A phenylalanine on one of the target's helices lies at the centre of this site, surrounded by side chains from the binder's three CDR loops and its framework. The target is an HTH HARE-type domain-containing protein from Bacteroidota, possibly just one domain of it, and the binder is a nanobody.

Target sequence: MVEKREYVKRLGVFLHQNGTTMSITELADHLKRNHFKTDSGADYEGGRGTYGFISTTYDWLVAQGQQAEADSVAKAFTKPDGSYAY

Starting nanobody: QVQLQESGGGLVQAGGSLRLSCAASGSSISDDVMGWYRQAPGKQREFVAISIDESTLEAGSVKGRFTISRDNAKNTVYLQMNSLEPEDTAVYYCNVQEGFTIYWGQGTQVTVSA

All structures here are predicted, and every outcome is computed from them rather than measured. Numbering runs sequentially along each chain, without an antibody scheme, making the central residue target Phe14. Every swap is made in the binder, on the best design so far, called the template.

## Design 1: position 52

In CDR2, the swap is isoleucine 52 to phenylalanine. The isoleucine rests against target Tyr7, Arg10 and Leu11. Predicted affinity decreases sharply, and the starting nanobody remains the template. No reliable binding pose emerges, so it is only an inference that the ring fits poorly with the binder residues currently around it.

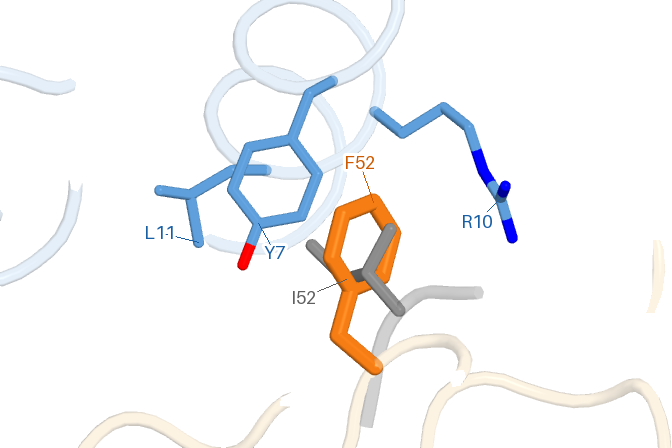
Isoleucine 52 to phenylalanine, with the old side chain gray, the new one orange, and target Tyr7, Arg10 and Leu11 blue. Here and below, any dashes link polar atoms that lie close in one sampled model; the text goes by what most predictions agree on, which may be fewer bonds.

## Design 2: positions 35 and 100

This design pairs glycine 35 to methionine in CDR1 with phenylalanine 100 to leucine in CDR3. Gly35 grazes target Phe14, while Phe100 covers target Val13, Gln17, Ala68 and Glu69. The pair is predicted to be harmful and is dropped. The binder's placement is uncertain, and either crowding at 35 or the missing ring at 100 could be responsible.

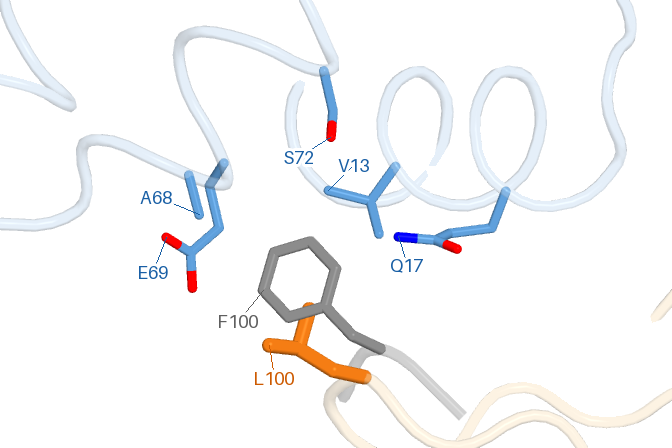
Phenylalanine 100 to leucine, laid onto the template's pose beside target Val13, Gln17, Ala68 and Glu69.

## Design 3: positions 53 and 97

The swaps are aspartate 53 to leucine in CDR2 and glutamine 97 to leucine in CDR3. Asp53 touches target Val2 and hydrogen-bonds to its backbone, and Gln97 lies against target Phe14 and Gln17. Predicted affinity increases, and this becomes the template.

Leu53 gives up the hydrogen bond but contacts target Val2, Tyr7 and Arg10, while Leu97 adds target Val13 to the glutamine's partners. Binder Ile102 gains target Phe14, and binder Ser55 stops packing against target Asn34. Nonpolar side chains probably suit this largely hydrophobic helix face, though neither leucine can be credited alone.

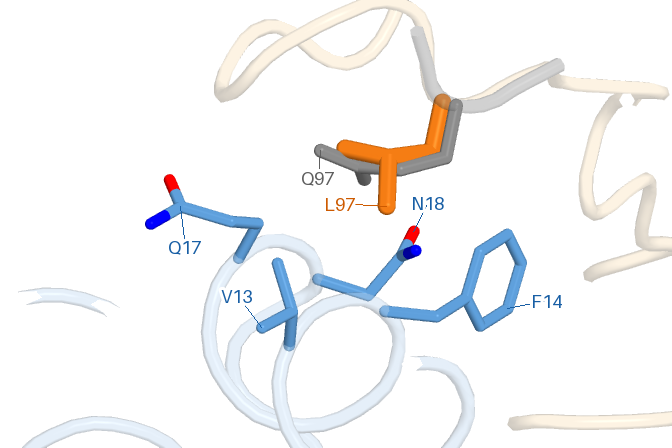
Glutamine 97 to leucine, with target Val13, Phe14, Gln17 and Asn18.

## Design 4: positions 97 and 100

CDR3 takes two swaps, leucine 97 to tyrosine and phenylalanine 100 to tryptophan. Leu97 contacts target Val13, Phe14 and Gln17, and Phe100 spans target Val13, Gln17, Ala68 and Glu69. The result is a large decrease in predicted affinity, so neither is kept. Tyr97 retains the leucine's partners, but Trp100 holds only target Glu69, and binder Ile102 loses target Asn18. The larger side chains may not fit against the helix together.

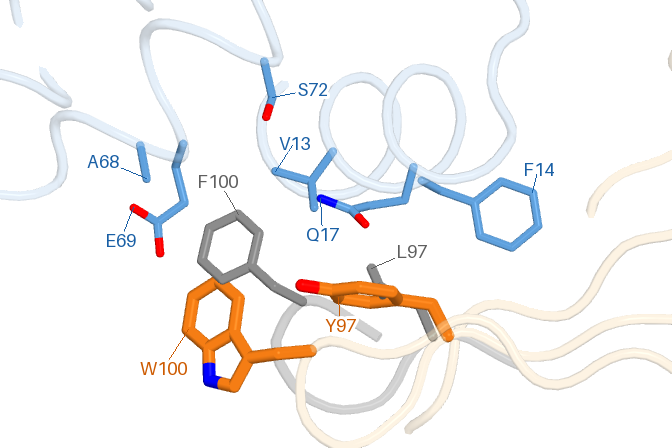
Leucine 97 to tyrosine and phenylalanine 100 to tryptophan, near target Val13, Phe14, Gln17, Ala68 and Glu69.

## Design 5: position 97

Leucine 97 to proline alters the CDR3 residue lying over target Val13, Phe14 and Gln17. It is predicted to be very harmful, and the template stands. The complex cannot be modelled with confidence. Proline restricts the backbone and lacks an amide hydrogen, so it may distort the loop as well as remove the leucine's packing.

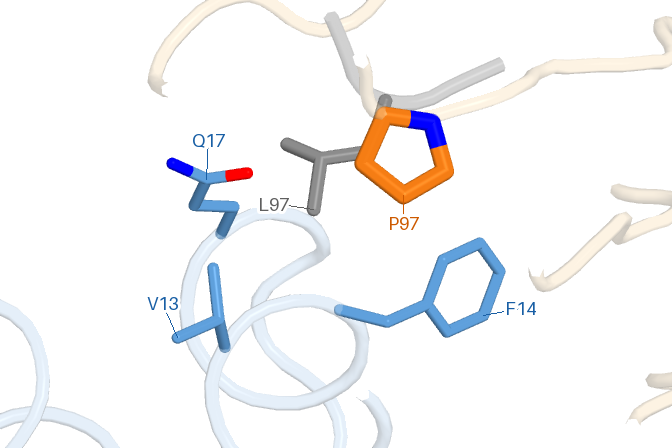
Leucine 97 to proline, facing target Val13, Phe14 and Gln17.

## Design 6: positions 34 and 100

Here methionine 34 to alanine in CDR1 accompanies phenylalanine 100 to leucine. Met34 only brushes target Phe14, whereas Phe100 bridges from target Val13 and Gln17 to Ala68 and Glu69. Predicted affinity decreases, and both swaps are left behind. Ala34 stays marginal, and Leu100 reaches only target Glu69. The lost bridge between helices is a plausible cause, although shrinking residue 34 could also loosen the nanobody's core.

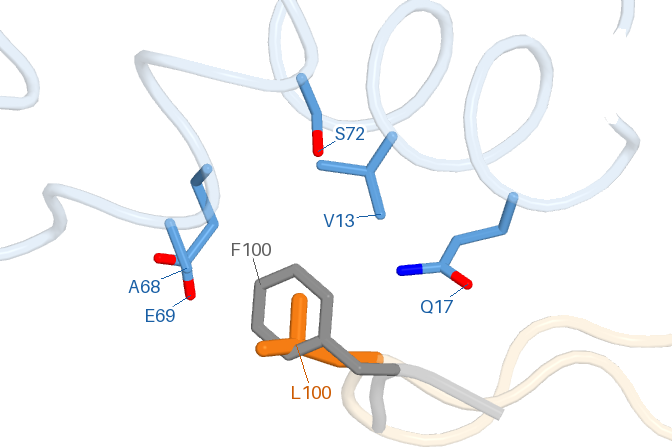
Phenylalanine 100 to leucine, with target Val13, Gln17, Ala68 and Glu69.

## Design 7: position 102

The swap is isoleucine 102 to glutamate, where CDR3 meets target Phe14, Gln17 and Asn18. Predicted affinity decreases greatly, so Ile102 stays. There is no dependable pose to inspect, but burying a negative charge beside an aromatic ring, with no positive partner, is likely to be costly.

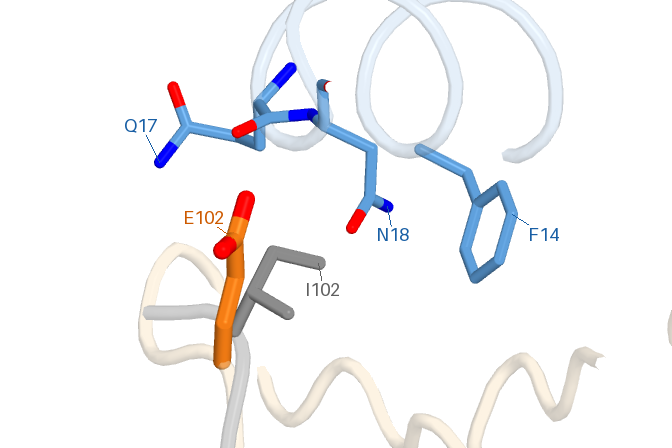
Isoleucine 102 to glutamate, beside target Phe14, Gln17 and Asn18.

## Design 8: positions 35 and 57

Glycine 35 to arginine comes with leucine 57 to aspartate in CDR2. Gly35 scarcely reaches target Phe14, and Leu57 leans on target Met22 and His30. The combination is predicted to be strongly harmful and is discarded. No convincing complex results. Arginine may crowd the centre of the interface, or aspartate may spoil a nonpolar contact, or both.

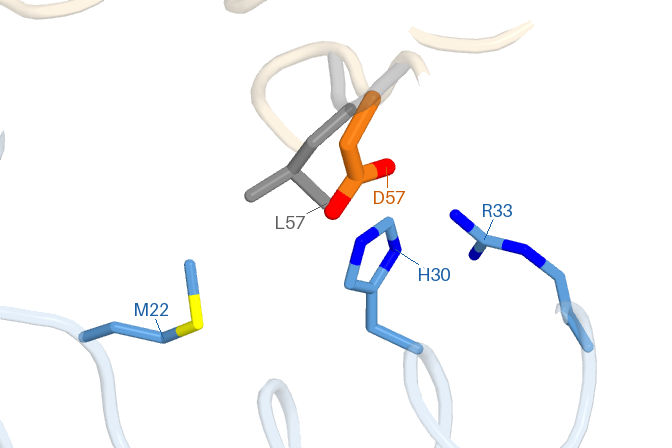
Leucine 57 to aspartate, overlaid on the template's pose with target Met22, His30 and Arg33.

## Design 9: position 55

Serine 55 to histidine replaces a CDR2 residue that touches target Tyr7 and hydrogen-bonds to target Asn34. The swap is predicted to be harmless, with about the same affinity, and the template is unchanged. His55 keeps the hydrogen bond and packs against target Tyr7, Asn34 and Phe36, while binder Leu53 loses target Tyr7. The gain and loss may cancel.

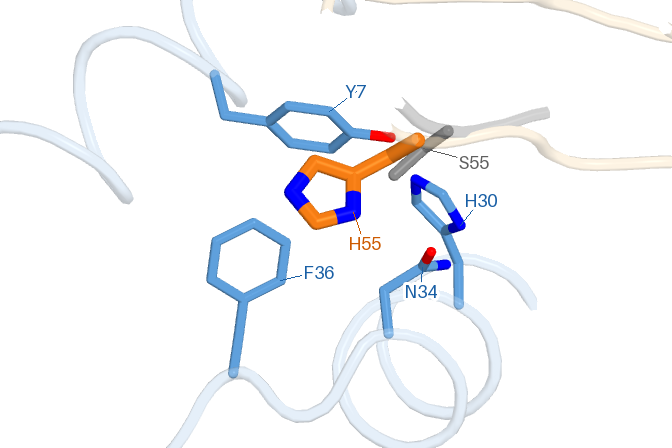
Serine 55 to histidine, among target Tyr7, His30, Asn34 and Phe36.

## Design 10: positions 35 and 102

This design combines glycine 35 to arginine with isoleucine 102 to valine. Gly35 sits at the fringe of target Phe14, and Ile102 contacts target Phe14, Gln17 and Asn18. Predicted affinity decreases steeply, and neither swap carries forward. The pose is unresolved. Both designs containing Arg35 fare badly, which casts suspicion on it, but the shorter valine may also contribute.

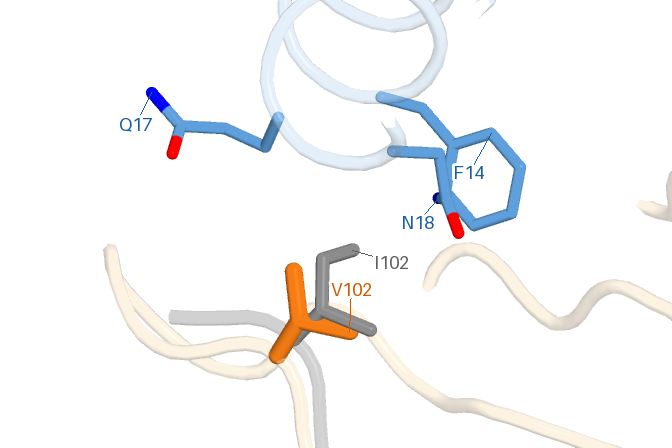
Isoleucine 102 to valine, placed on the template's pose near target Phe14, Gln17 and Asn18.

## Design 11: positions 34 and 97

The swaps are methionine 34 to glutamine and leucine 97 to arginine. Met34 has only glancing contact with target Phe14, while Leu97 sits on target Val13, Phe14 and Gln17. Together they are predicted to be very harmful, leaving the template as it is. No trustworthy pose is found. Arginine would bring charge onto a nonpolar patch near target Arg10, and glutamine might unsettle the binder's fold.

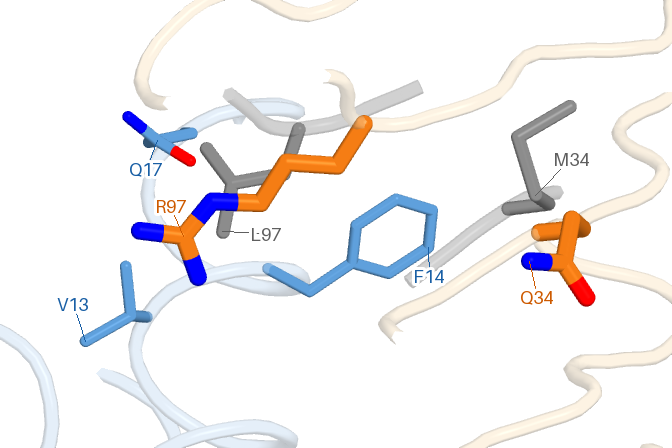
Leucine 97 to arginine and methionine 34 to glutamine, with target Val13, Phe14 and Gln17.

## Design 12: positions 52 and 97

Isoleucine 52 to lysine is paired with leucine 97 to tyrosine. The old residues face the same target helix, Ile52 at Tyr7, Arg10 and Leu11, and Leu97 at Val13, Phe14 and Gln17. A large decrease in predicted affinity rules the pair out. The binder cannot be placed reliably. Lysine may be repelled by target Arg10 and tyrosine may be too bulky, but their effects cannot be separated.

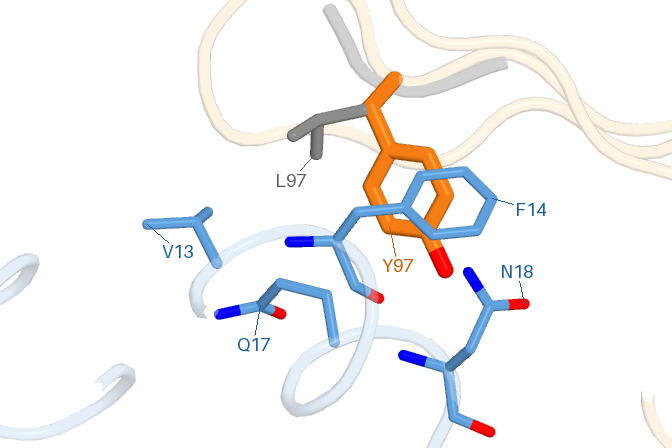
Leucine 97 to tyrosine, superimposed on the template's pose with target Val13, Phe14, Gln17 and Asn18.

## Design 13: positions 55 and 57

CDR2 receives serine 55 to glycine and leucine 57 to methionine. Ser55 contacts target Tyr7 and hydrogen-bonds to target Asn34, and Leu57 meets target Met22 and His30. The pair is predicted to be helpful, and both swaps enter the template.

Gly55 hardly touches the serine's partners, while Met57 lies against target Met22 and Glu26. A backbone hydrogen bond appears between binder Thr56 and target His30, and binder Trp104 loses target Asn18. Glycine's freedom and methionine's flexible reach may together let the loop settle more favorably.

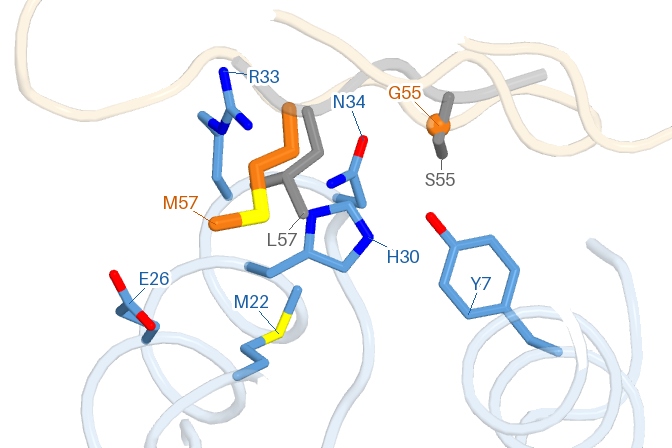
Serine 55 to glycine and leucine 57 to methionine, with target Tyr7, Met22, Glu26, His30 and Asn34.

## Design 14: positions 55 and 57

The swaps are glycine 55 to methionine and methionine 57 to threonine. Gly55 skims target Tyr7 and Asn34, and Met57 contacts target Met22 and Glu26. Predicted affinity decreases, so the template keeps Gly55 and Met57.

Met55 reaches target Val2, Tyr7, Asn34 and Phe36. Thr57 hydrogen-bonds to target Tyr7 and touches target His30, and binder Trp104 regains target Asn18. However, position 57 leaves its former partners, binder Leu53 loses target Arg10, and binder Thr56 loses its backbone bond to target His30. These losses seem to outweigh the added contacts.

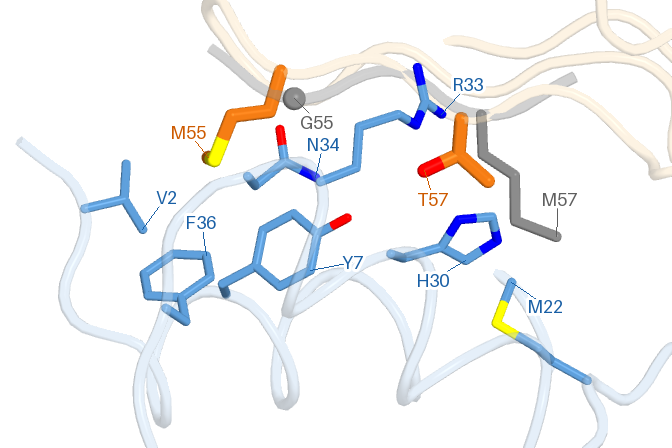
Glycine 55 to methionine and methionine 57 to threonine, with target Val2, Tyr7, Met22, His30, Asn34 and Phe36.

## Design 15: positions 52 and 58

Isoleucine 52 to threonine and glutamate 58 to alanine both fall in CDR2. Ile52 packs against target Tyr7, Arg10 and Leu11, whereas Glu58 has no consistent target partner. The design is predicted to be highly harmful to binding and is set aside. It yields no clear pose. A smaller, more polar residue at 52 probably weakens packing, though an indirect effect from 58 remains possible.

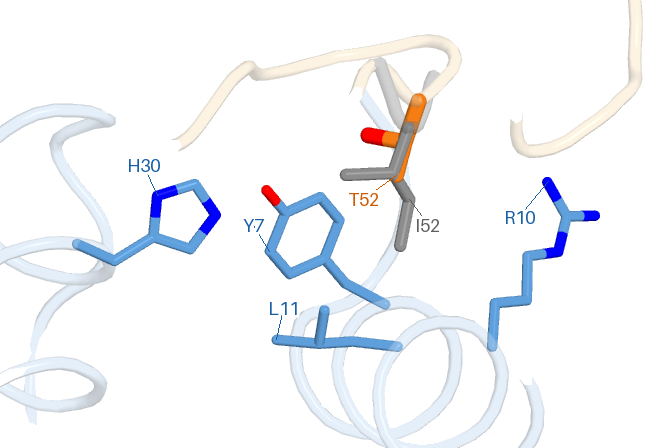
Isoleucine 52 to threonine, near target Tyr7, Arg10, Leu11 and His30.

## Design 16: position 52

Isoleucine 52 to phenylalanine returns, now on a template carrying Leu53, Gly55, Met57 and Leu97. The isoleucine still contacts target Tyr7, Arg10 and Leu11. Predicted affinity increases greatly, and the swap is adopted.

Phe52 keeps those partners and adds a backbone hydrogen bond with target Tyr7. Binder Asp31, Val33 and Phe47 gain contacts with target Val2, Leu11 and Thr20, respectively. Binder Leu53 loses target Arg10, and binder Leu97 and Phe100 stop packing against target Gln17. Since this same swap is predicted to be very harmful in design 1, its effect depends on the intervening swaps. A remodelled CDR2 may now accommodate the ring, but which swap permits this is unknown.

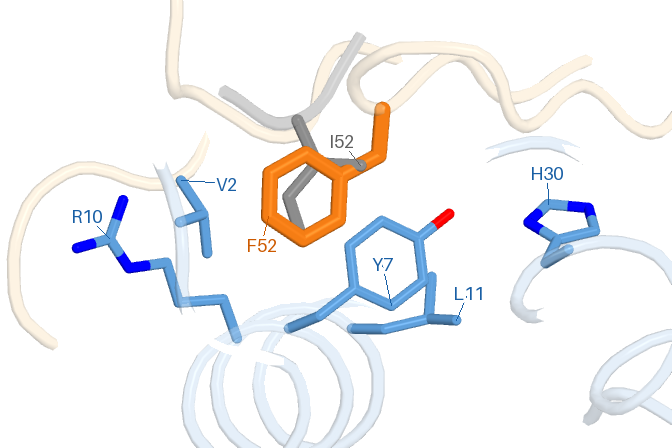
Isoleucine 52 to phenylalanine, with target Val2, Tyr7, Arg10, Leu11 and His30.

## What this target wants

Design 16 is the best overall, with predicted affinity far above the start and a confidently modelled interface. It differs from the starting nanobody by Phe52, Leu53, Gly55, Met57 and Leu97.

Final nanobody: QVQLQESGGGLVQAGGSLRLSCAASGSSISDDVMGWYRQAPGKQREFVAISFLEGTMEAGSVKGRFTISRDNAKNTVYLQMNSLEPEDTAVYYCNVLEGFTIYWGQGTQVTVSA

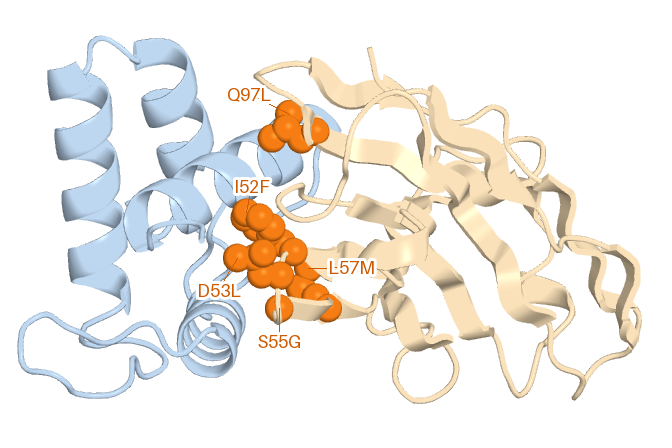
The whole final complex, with the target pale blue, the binder pale orange, and side chains that differ from the start as orange spheres.

The predictions favor a mostly nonpolar surround for target Phe14, supplied by binder Val33, Tyr37, Ile50, Leu97 and Ile102. At its edge, binder Tyr37 and Asn95 hydrogen-bond to target Thr20 and Asn18, respectively, although no design varies them. At binder position 100, phenylalanine bridges target Val13 to Ala68 and Glu69, which neither leucine nor tryptophan does in the modelled complexes.

In CDR2, the predictions favor a hydrophobic residue at 52 against target Tyr7, Arg10 and Leu11, with leucine at 53 and the pairing of glycine at 55 with methionine at 57. Phenylalanine is preferred at 52 only once other swaps are present, so a rejected swap can deserve another try after its surroundings change. Extra contacts from a larger residue at 55 bring no predicted gain in the designs tried.

The predictions disfavor proline at 97 and glutamate at 102. On the weaker evidence of paired swaps, they also argue against bulk at 35, replacing Met34, tyrosine at 97, threonine at 52, and charged side chains at 52, 57 or 97.